# Substitutions in a minibinder against a Haloarcula Hsp20 protein

The target was an Hsp20/alpha crystallin family protein from Haloarcula.

Target sequence: MDAQTERSPLHVSHTDHDDGWTVAVDLDSLQVSDDHVTVDIIGTEAIVAVDAPHLQTEFDIDLPAAGAVQTLRNGVLTLSQRS

Starting minibinder: SNNLSEEEQAVLKERKRHQRQFIMNARYLLRQMKRVSPEARRRVEDLIDELERVIIATTDFEVIDRMFEEAVAAYERVVAENQ

Modelled complex:
């Protein structure tokens, strides 16, 4: 029986900061380019849609709070809020 | 966006999910079509690409819905041409 977060096909990490938080999503295991990935942040969720020739799927990532900023680079999606 | 009620966020999330599903399905099926002119294919693909950008850029339901309806209409014309 797998733990829901650590054994999923998607590696997600969370870091608390004094002035915010960061969630990092490692998409490298999916073997897709950043061009195949669309990220939409609605409230406290990030919806990560993957539309590649051989993989069409969607992930919901829970965030600690609304208002995250996202960066996708080299297969790593970073969702964060600082202030 | 961070001023949306929880109910509005849920409606927006589900509407965007439906629209992303259209995008993924349309792209997949367009690749299978053999009787569509290059110009018509390009027009539909451009509208689909623009819809994808609009979905993540705004929380305005009317803007999203107008772009979605335009993309669907263009796609349906291509489906008819492929007959």
């Amino acid at each position: 029986m797998d733990a829901q977060t650590e054994r999923s096909p998607l590696h997600v990490s969370h870091t608390d900061h004094d002035d915010g938080w960061t969630v990092a999503v490692d998409l490298d295991s999916l073997q897709v380019s950043d061009d195949h990935v669309t990220v939409d942040i609605i409230g406290t969720e990030a919806i990560v849609a993957v539309d590649a020739p051989h993989l069409q799927t969607e992930f919901d990532i829970d965030l600690p709070a609304a208002g995250a900023v996202q960066t996708l680079r080299n297969g790593v999606l970073t969702l964060s809020q600082r202030s | 966006s961070n001023n949306l009620s929880e109910e509005e966020q849920a409606v927006l999330k589900e509407r965007k999910r439906h629209q992303r599903q259209f995008i993924m399905n349309a792209r997949y099926l367009l690749r299978q079509m053999k009787r569509v002119s290059p110009e018509a294919r390009r027009r539909v693909e451009d509208l689909i690409d623009e819809l994808e950008r609009v979905i993540i850029a705004t929380t305005d339901f009317e803007v999203i819905d107008r772009m979605f309806e335009e993309a669907v209409a263009a796609y349906e014309r291509v489906v008819a041409e492929n007959q």

All structures, and all gains, losses and neutral effects described here, were computed rather than measured.

## Round 1

Judged against the starting design, Met24 to Phe in binder helix 1 was predicted to diminish binding. An aromatic ring replaced a flexible thioether, but neither design could be placed reliably on the target, so no contact explained the decline.

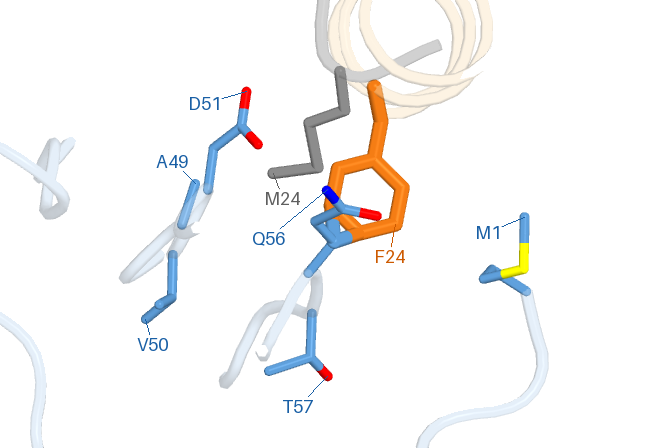
Met24 to Phe near target Asp51 and Gln56, with the old side chain gray, the new one orange and target residues blue. Here and below, any dashes link polar atoms that lie close in one sampled model; the discussion ignores those that don't recur across predictions.

## Round 2

Gln9 to Tyr with Arg17 to Ala, both in binder helix 1, was computed to be unfavorable for binding. The pair added a ring and removed a positive charge, and the binding mode stayed uncertain.

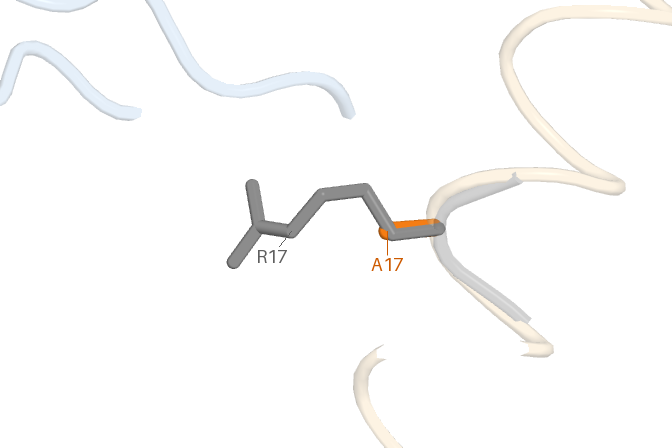
Arg17 to Ala, with the old binder overlaid on the new pose and no target residue nearby.

## Round 3

The mutant combining Lys16 to Tyr, Ile55 to Phe and Ile56 to Arg was classed as affinity-reducing in the prediction. These bulkier side chains in binder helices 1 and 2 yielded no dependable interface to interpret.

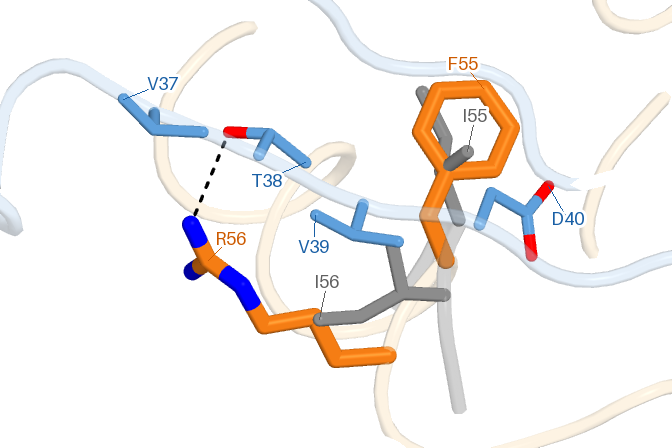
Ile56 to Arg and Ile55 to Phe near target Thr38, Val39 and Asp40.

## Round 4

Relative to the starting design, Ile55 to Tyr was predicted to weaken binding. A phenol replaced a branched aliphatic group in binder helix 2, with the docking unresolved before and after.

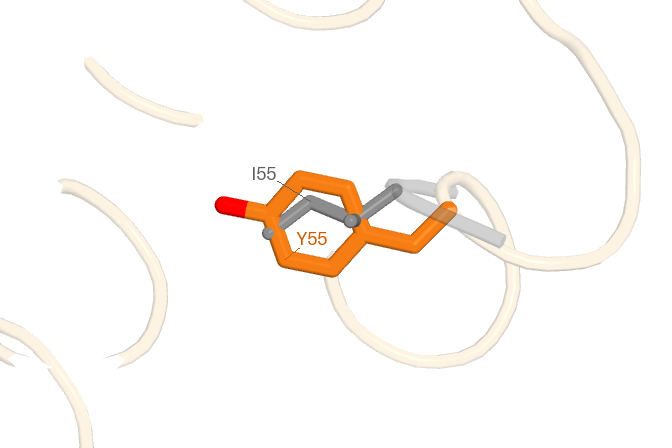
Ile55 to Tyr, with the old binder superimposed on the new pose and no target residue in range.

## Round 5

Arg20 to Tyr, Ile23 to Val and Glu52 to Leu were together modelled as unfavorable. Binder helices 1 and 2 each lost a charge, but without a trustworthy complex the cause remained unknown.

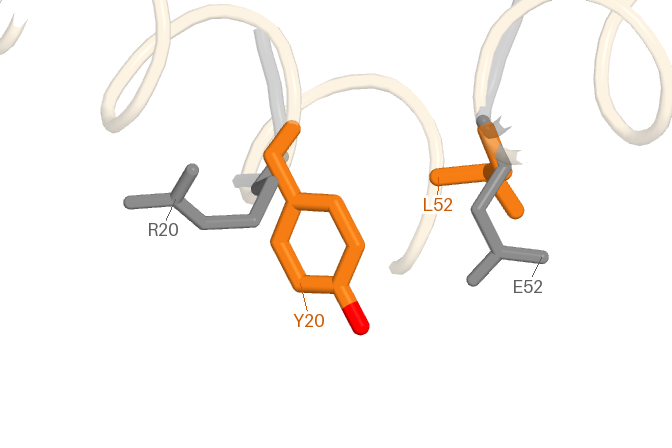
Arg20 to Tyr and Glu52 to Leu, with the old binder overlaid on the new pose and no target residue nearby.

## Round 6

The Met24 to Val mutant was predicted to be affinity-reducing. Valine is shorter than methionine and less suited to a helix, which may have mattered in binder helix 1, although no contacts could be assigned.

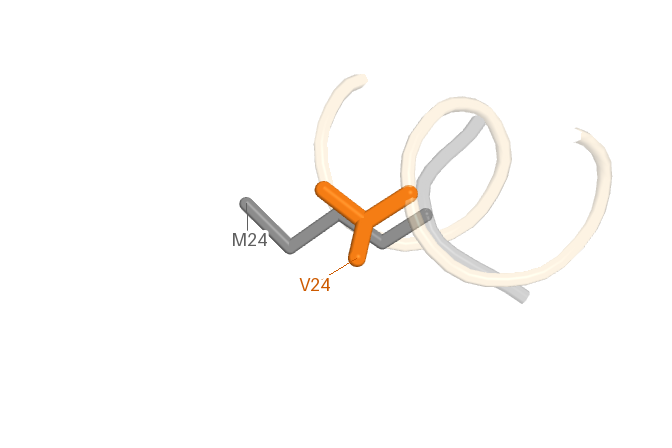
Met24 to Val, with the old binder aligned to the new pose and no target residue in range.

## Round 7

Compared with the starting design, Gln9 to Val, Leu12 to Trp and Arg17 to Glu conferred poorer predicted binding. These changes to binder helix 1, including a charge reversal, left the placement uncertain. The starting sequence remained the best design so far.

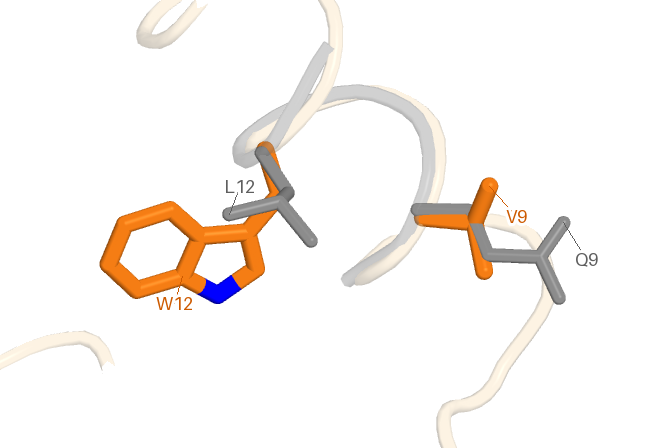
Gln9 to Val and Leu12 to Trp, with the old binder overlaid on the new pose and no target residue nearby.

## Round 8

Ile56 to Val in binder helix 2 was computed to be favorable and was carried forward. A defined complex emerged, in which Val56 rested against target strand residues Thr38 and Asp40. Valine keeps the branching of isoleucine with one carbon fewer, and may have let the helix sit closer to the strand.

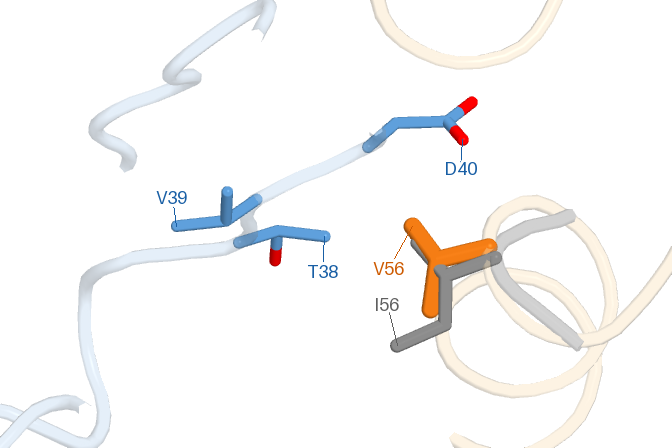
Ile56 to Val beside target Thr38, Val39 and Asp40.

## Round 9

The mutant carrying Met24 to Ile and Val56 to Glu was predicted to be strongly affinity-reducing. Binder Met24 had lain against target Asp51 and Gln56, with a backbone hydrogen bond to the latter, and Val56 against target Thr38 and Asp40. The variant no longer docked reliably. Repulsion between the new glutamate and target Asp40 was plausible, but neither substitution was tested alone.

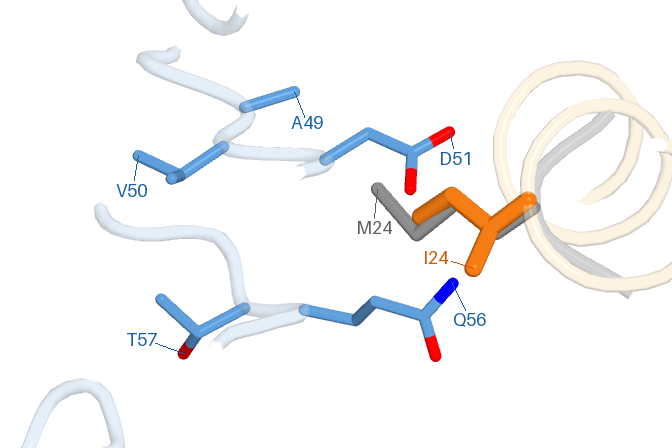
Met24 to Ile near target Asp51 and Gln56, with the variant overlaid on the earlier pose.

## Round 10

Judged against the best design so far, Ile55 to Leu with Phe61 to Ile improved predicted binding, and both were kept. Binder residue 55 only grazed target Asp40 in either form, and residue 61 in helix 3 had no lasting target contact. Binder Val56 lost its packing against target Thr38. The contacts did not explain the gain.

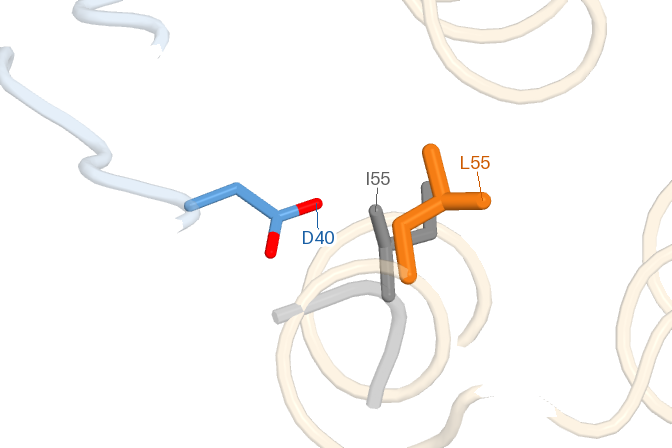
Ile55 to Leu beside target Asp40.

## Round 11

Met24 to Phe had essentially no computed effect on binding and was not retained. The ring preserved the contacts of methionine with target Asp51 and Gln56 and also reached target Val50, Thr57 and Glu58. Binder Arg20 gained packing against target Thr38 and Ala49 but lost its salt bridge to target Glu58, so gains and losses may have cancelled.

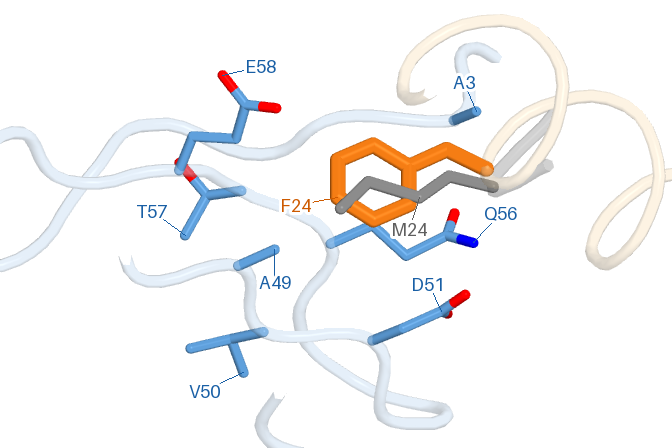
Met24 to Phe among target Val50, Asp51, Gln56, Thr57 and Glu58.

## Round 12

The mutant with Met24 to Ile and Leu55 to Met was modelled as affinity-reducing. Binder Ile24 still touched target Asp51 and Gln56 but lacked the backbone hydrogen bond, while Met55, like leucine, only brushed target Asp40. Binder Lys13 also lost contact with target Ile42. These losses could have accounted for the decline.

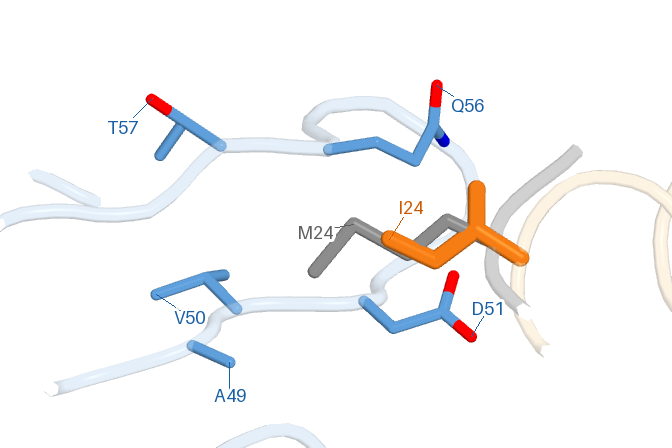
Met24 to Ile near target Asp51 and Gln56.

## Round 13

Against the best design so far, Met24 to Phe, Arg43 to Met and Tyr75 to Leu diminished predicted binding. Binder Phe24 added contacts with target Thr57 and Glu58, and binder Arg20 with target Thr38 and Ala49. Binder positions 43 (helix 2) and 75 (helix 3) had no persistent target contact before or after, so the cost may have arisen within the binder's fold.

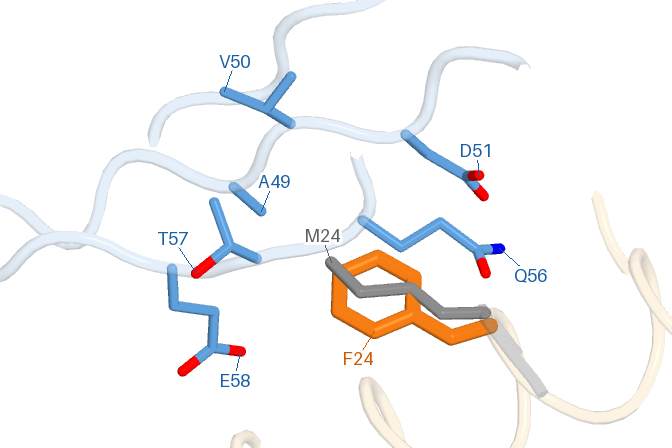
Met24 to Phe beside target Asp51, Gln56, Thr57 and Glu58.

## Round 14

Met24 to Phe with Lys34 to Pro was computed to be about neutral and was set aside. The ring kept the contacts of methionine and added target Val50 and Thr57, while binder loop position 34 engaged the target steadily in neither form. Broader packing again brought no clear benefit.

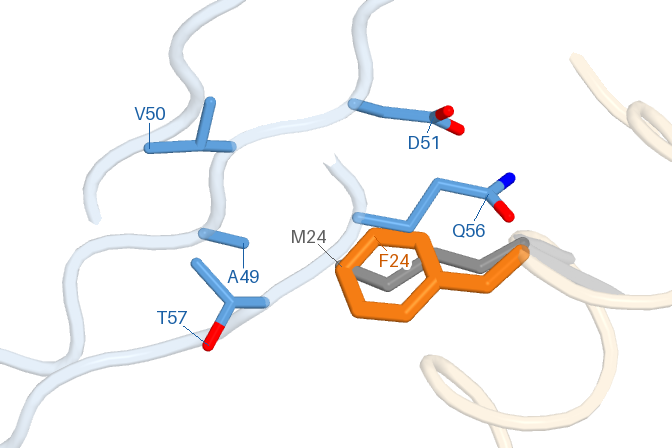
Met24 to Phe beside target Val50, Asp51, Gln56 and Thr57.

## Round 15

The mutant combining Met24 to Phe, Arg43 to Met and Ala74 to Val was predicted to be affinity-enhancing and became the best design so far. Binder Phe24 covered target Asp51, Gln56, Thr57 and Glu58, and the backbone hydrogen bond persisted. Binder Arg20 traded its salt bridge for packing against target Ala49 and Glu58, and Val56 regained target Thr38.

Binder positions 43 and 74 made no stable target contact. This variant differed from that of round 13 only at positions 74 and 75, suggesting that helix 3 influenced the interface indirectly.

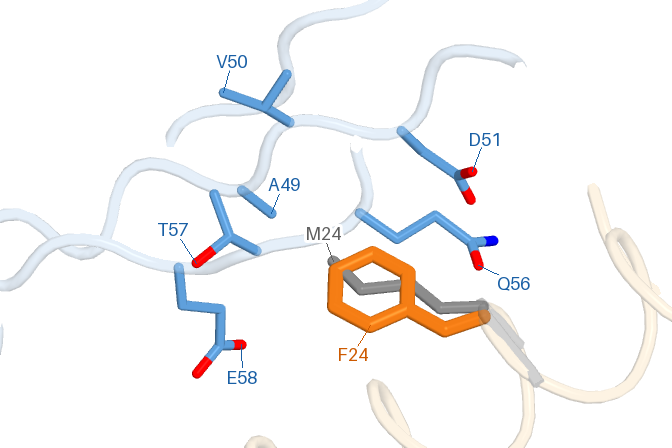
Met24 to Phe with target Ala49, Asp51, Gln56, Thr57 and Glu58.

## Round 16

Relative to the best design so far, Lys34 to Pro, Ile64 to Met and Val78 to Leu conferred better predicted binding, and all were carried forward. None of these positions held a target contact before or after, although binder Lys16 gained packing against target Asp40. Proline may have stiffened the loop, or the other two may have repacked helix 3, but their contributions were not separated.

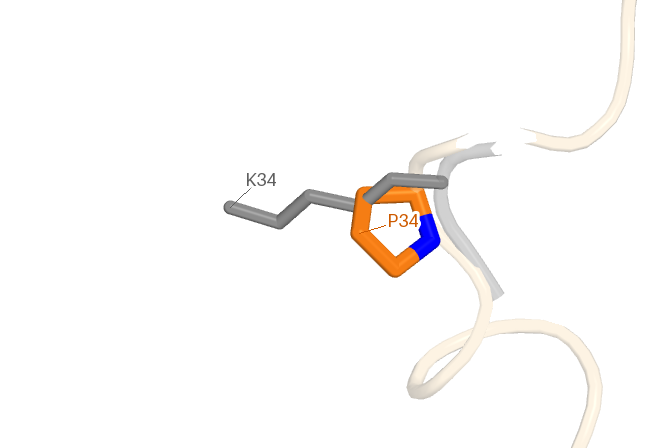
Lys34 to Pro, with no target residue close enough to show.

## Round 17

Lys13 to Trp with Arg17 to Thr, in binder helix 1, was computed to be highly unfavorable. Lys13 had lain across target Ile42 and Ile47 and formed salt bridges with target Glu45 and Asp60, whereas Arg17 had only skimmed target Glu58. The variant had no reliable placement. Tryptophan cannot form those ion pairs, though the loss of Arg17 may also have contributed.

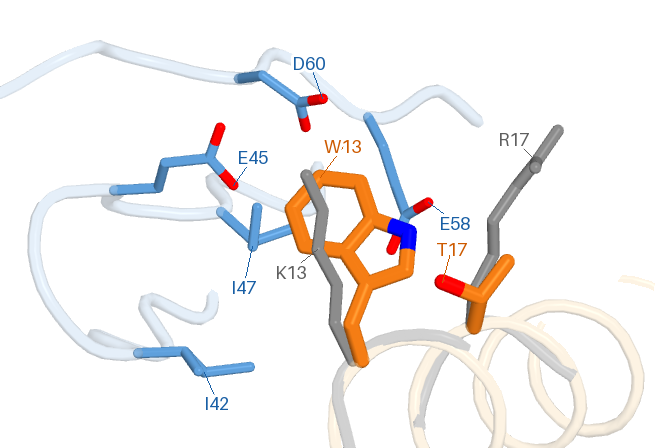
Lys13 to Trp and Arg17 to Thr, overlaid on the earlier pose, near target Ile42, Glu45, Ile47, Glu58 and Asp60.

## Round 18

The mutant bearing Arg17 to Ala and Arg31 to Lys was predicted to be sharply affinity-reducing, and its docking became uncertain. In binder helix 1, Arg17 had made only marginal contact with target Glu58, and Arg31 with target Ala52, Pro53 and Gln56. Such light contacts did not explain so large a loss, although reduced positive charge facing an acidic surface was a possible cause.

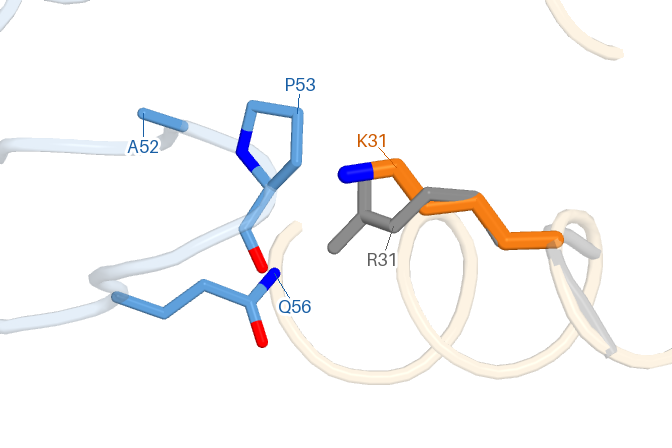
Arg31 to Lys, overlaid on the earlier pose, near target Ala52, Pro53 and Gln56.

## Round 19

Judged against the best design so far, Lys13 to Met with Phe24 to Ile greatly diminished predicted binding. Binder Met13 packed against target Ile42, Glu45 and Ile47 but could not keep the salt bridges. Ile24 retained target Asp51 and Gln56 while losing target Thr57, Glu58 and the backbone hydrogen bond. Binder Arg20 and Val56 also lost target Glu58 and Thr38, respectively.

Binder Gln9 gained hydrogen bonds to target Thr44, Leu12 met target Ile42, and Glu52 no longer sat near the like charge of target Asp51. These changes apparently could not offset the missing charge and ring.

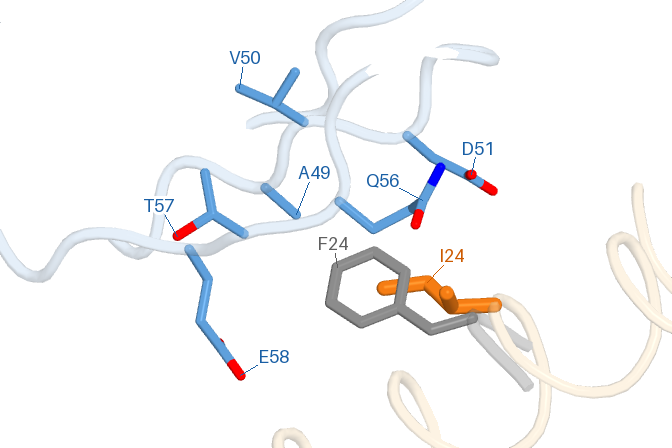
Phe24 to Ile near target Asp51, Gln56, Thr57 and Glu58.

## Final design and what the target favors

The best design overall came from round 16. It was predicted to bind far better than the start, through a confidently modelled interface. It carried Met24 to Phe, Lys34 to Pro, Arg43 to Met, Ile55 to Leu, Ile56 to Val, Phe61 to Ile, Ile64 to Met, Ala74 to Val and Val78 to Leu.

Final sequence: SNNLSEEEQAVLKERKRHQRQFIFNARYLLRQMPRVSPEARRMVEDLIDELERVLVATTDIEVMDRMFEEAVAVYERLVAENQ

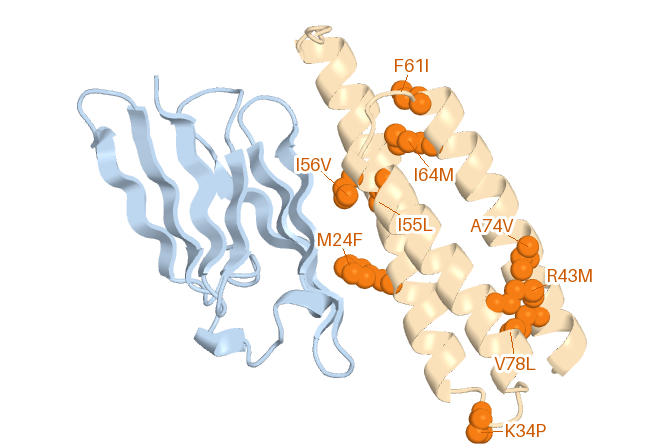
The final complex, with the target pale blue, the binder pale orange and side chains differing from the start as orange spheres.

The predictions favored a helix presenting long, positively charged side chains to the target's mixed acidic and hydrophobic strands. Binder Lys13 paired with target Glu45 and Asp60, Lys16 with target Asp40, and Arg27 with target Asp51. Binder Gln9, Lys13 and Lys16 also covered target Ile42, while Arg20 lay against target Ala49 and Glu58.

At binder position 24, methionine or phenylalanine preserved the backbone hydrogen bond to target Gln56; the ring covered more surface but gave no predicted gain alone. On helix 2, the predictions favored a compact valine at position 56 against target Thr38 and Asp40. Nearby, binder Glu52 hydrogen-bonded to target Thr38 despite its closeness to target Asp51. Substitutions away from the interface also featured in several improved designs.

The predictions disfavored variants that replaced binder Lys13 or Arg17, put a β-branched residue at position 24, or placed a charge at position 56, although most of that evidence came from combined substitutions.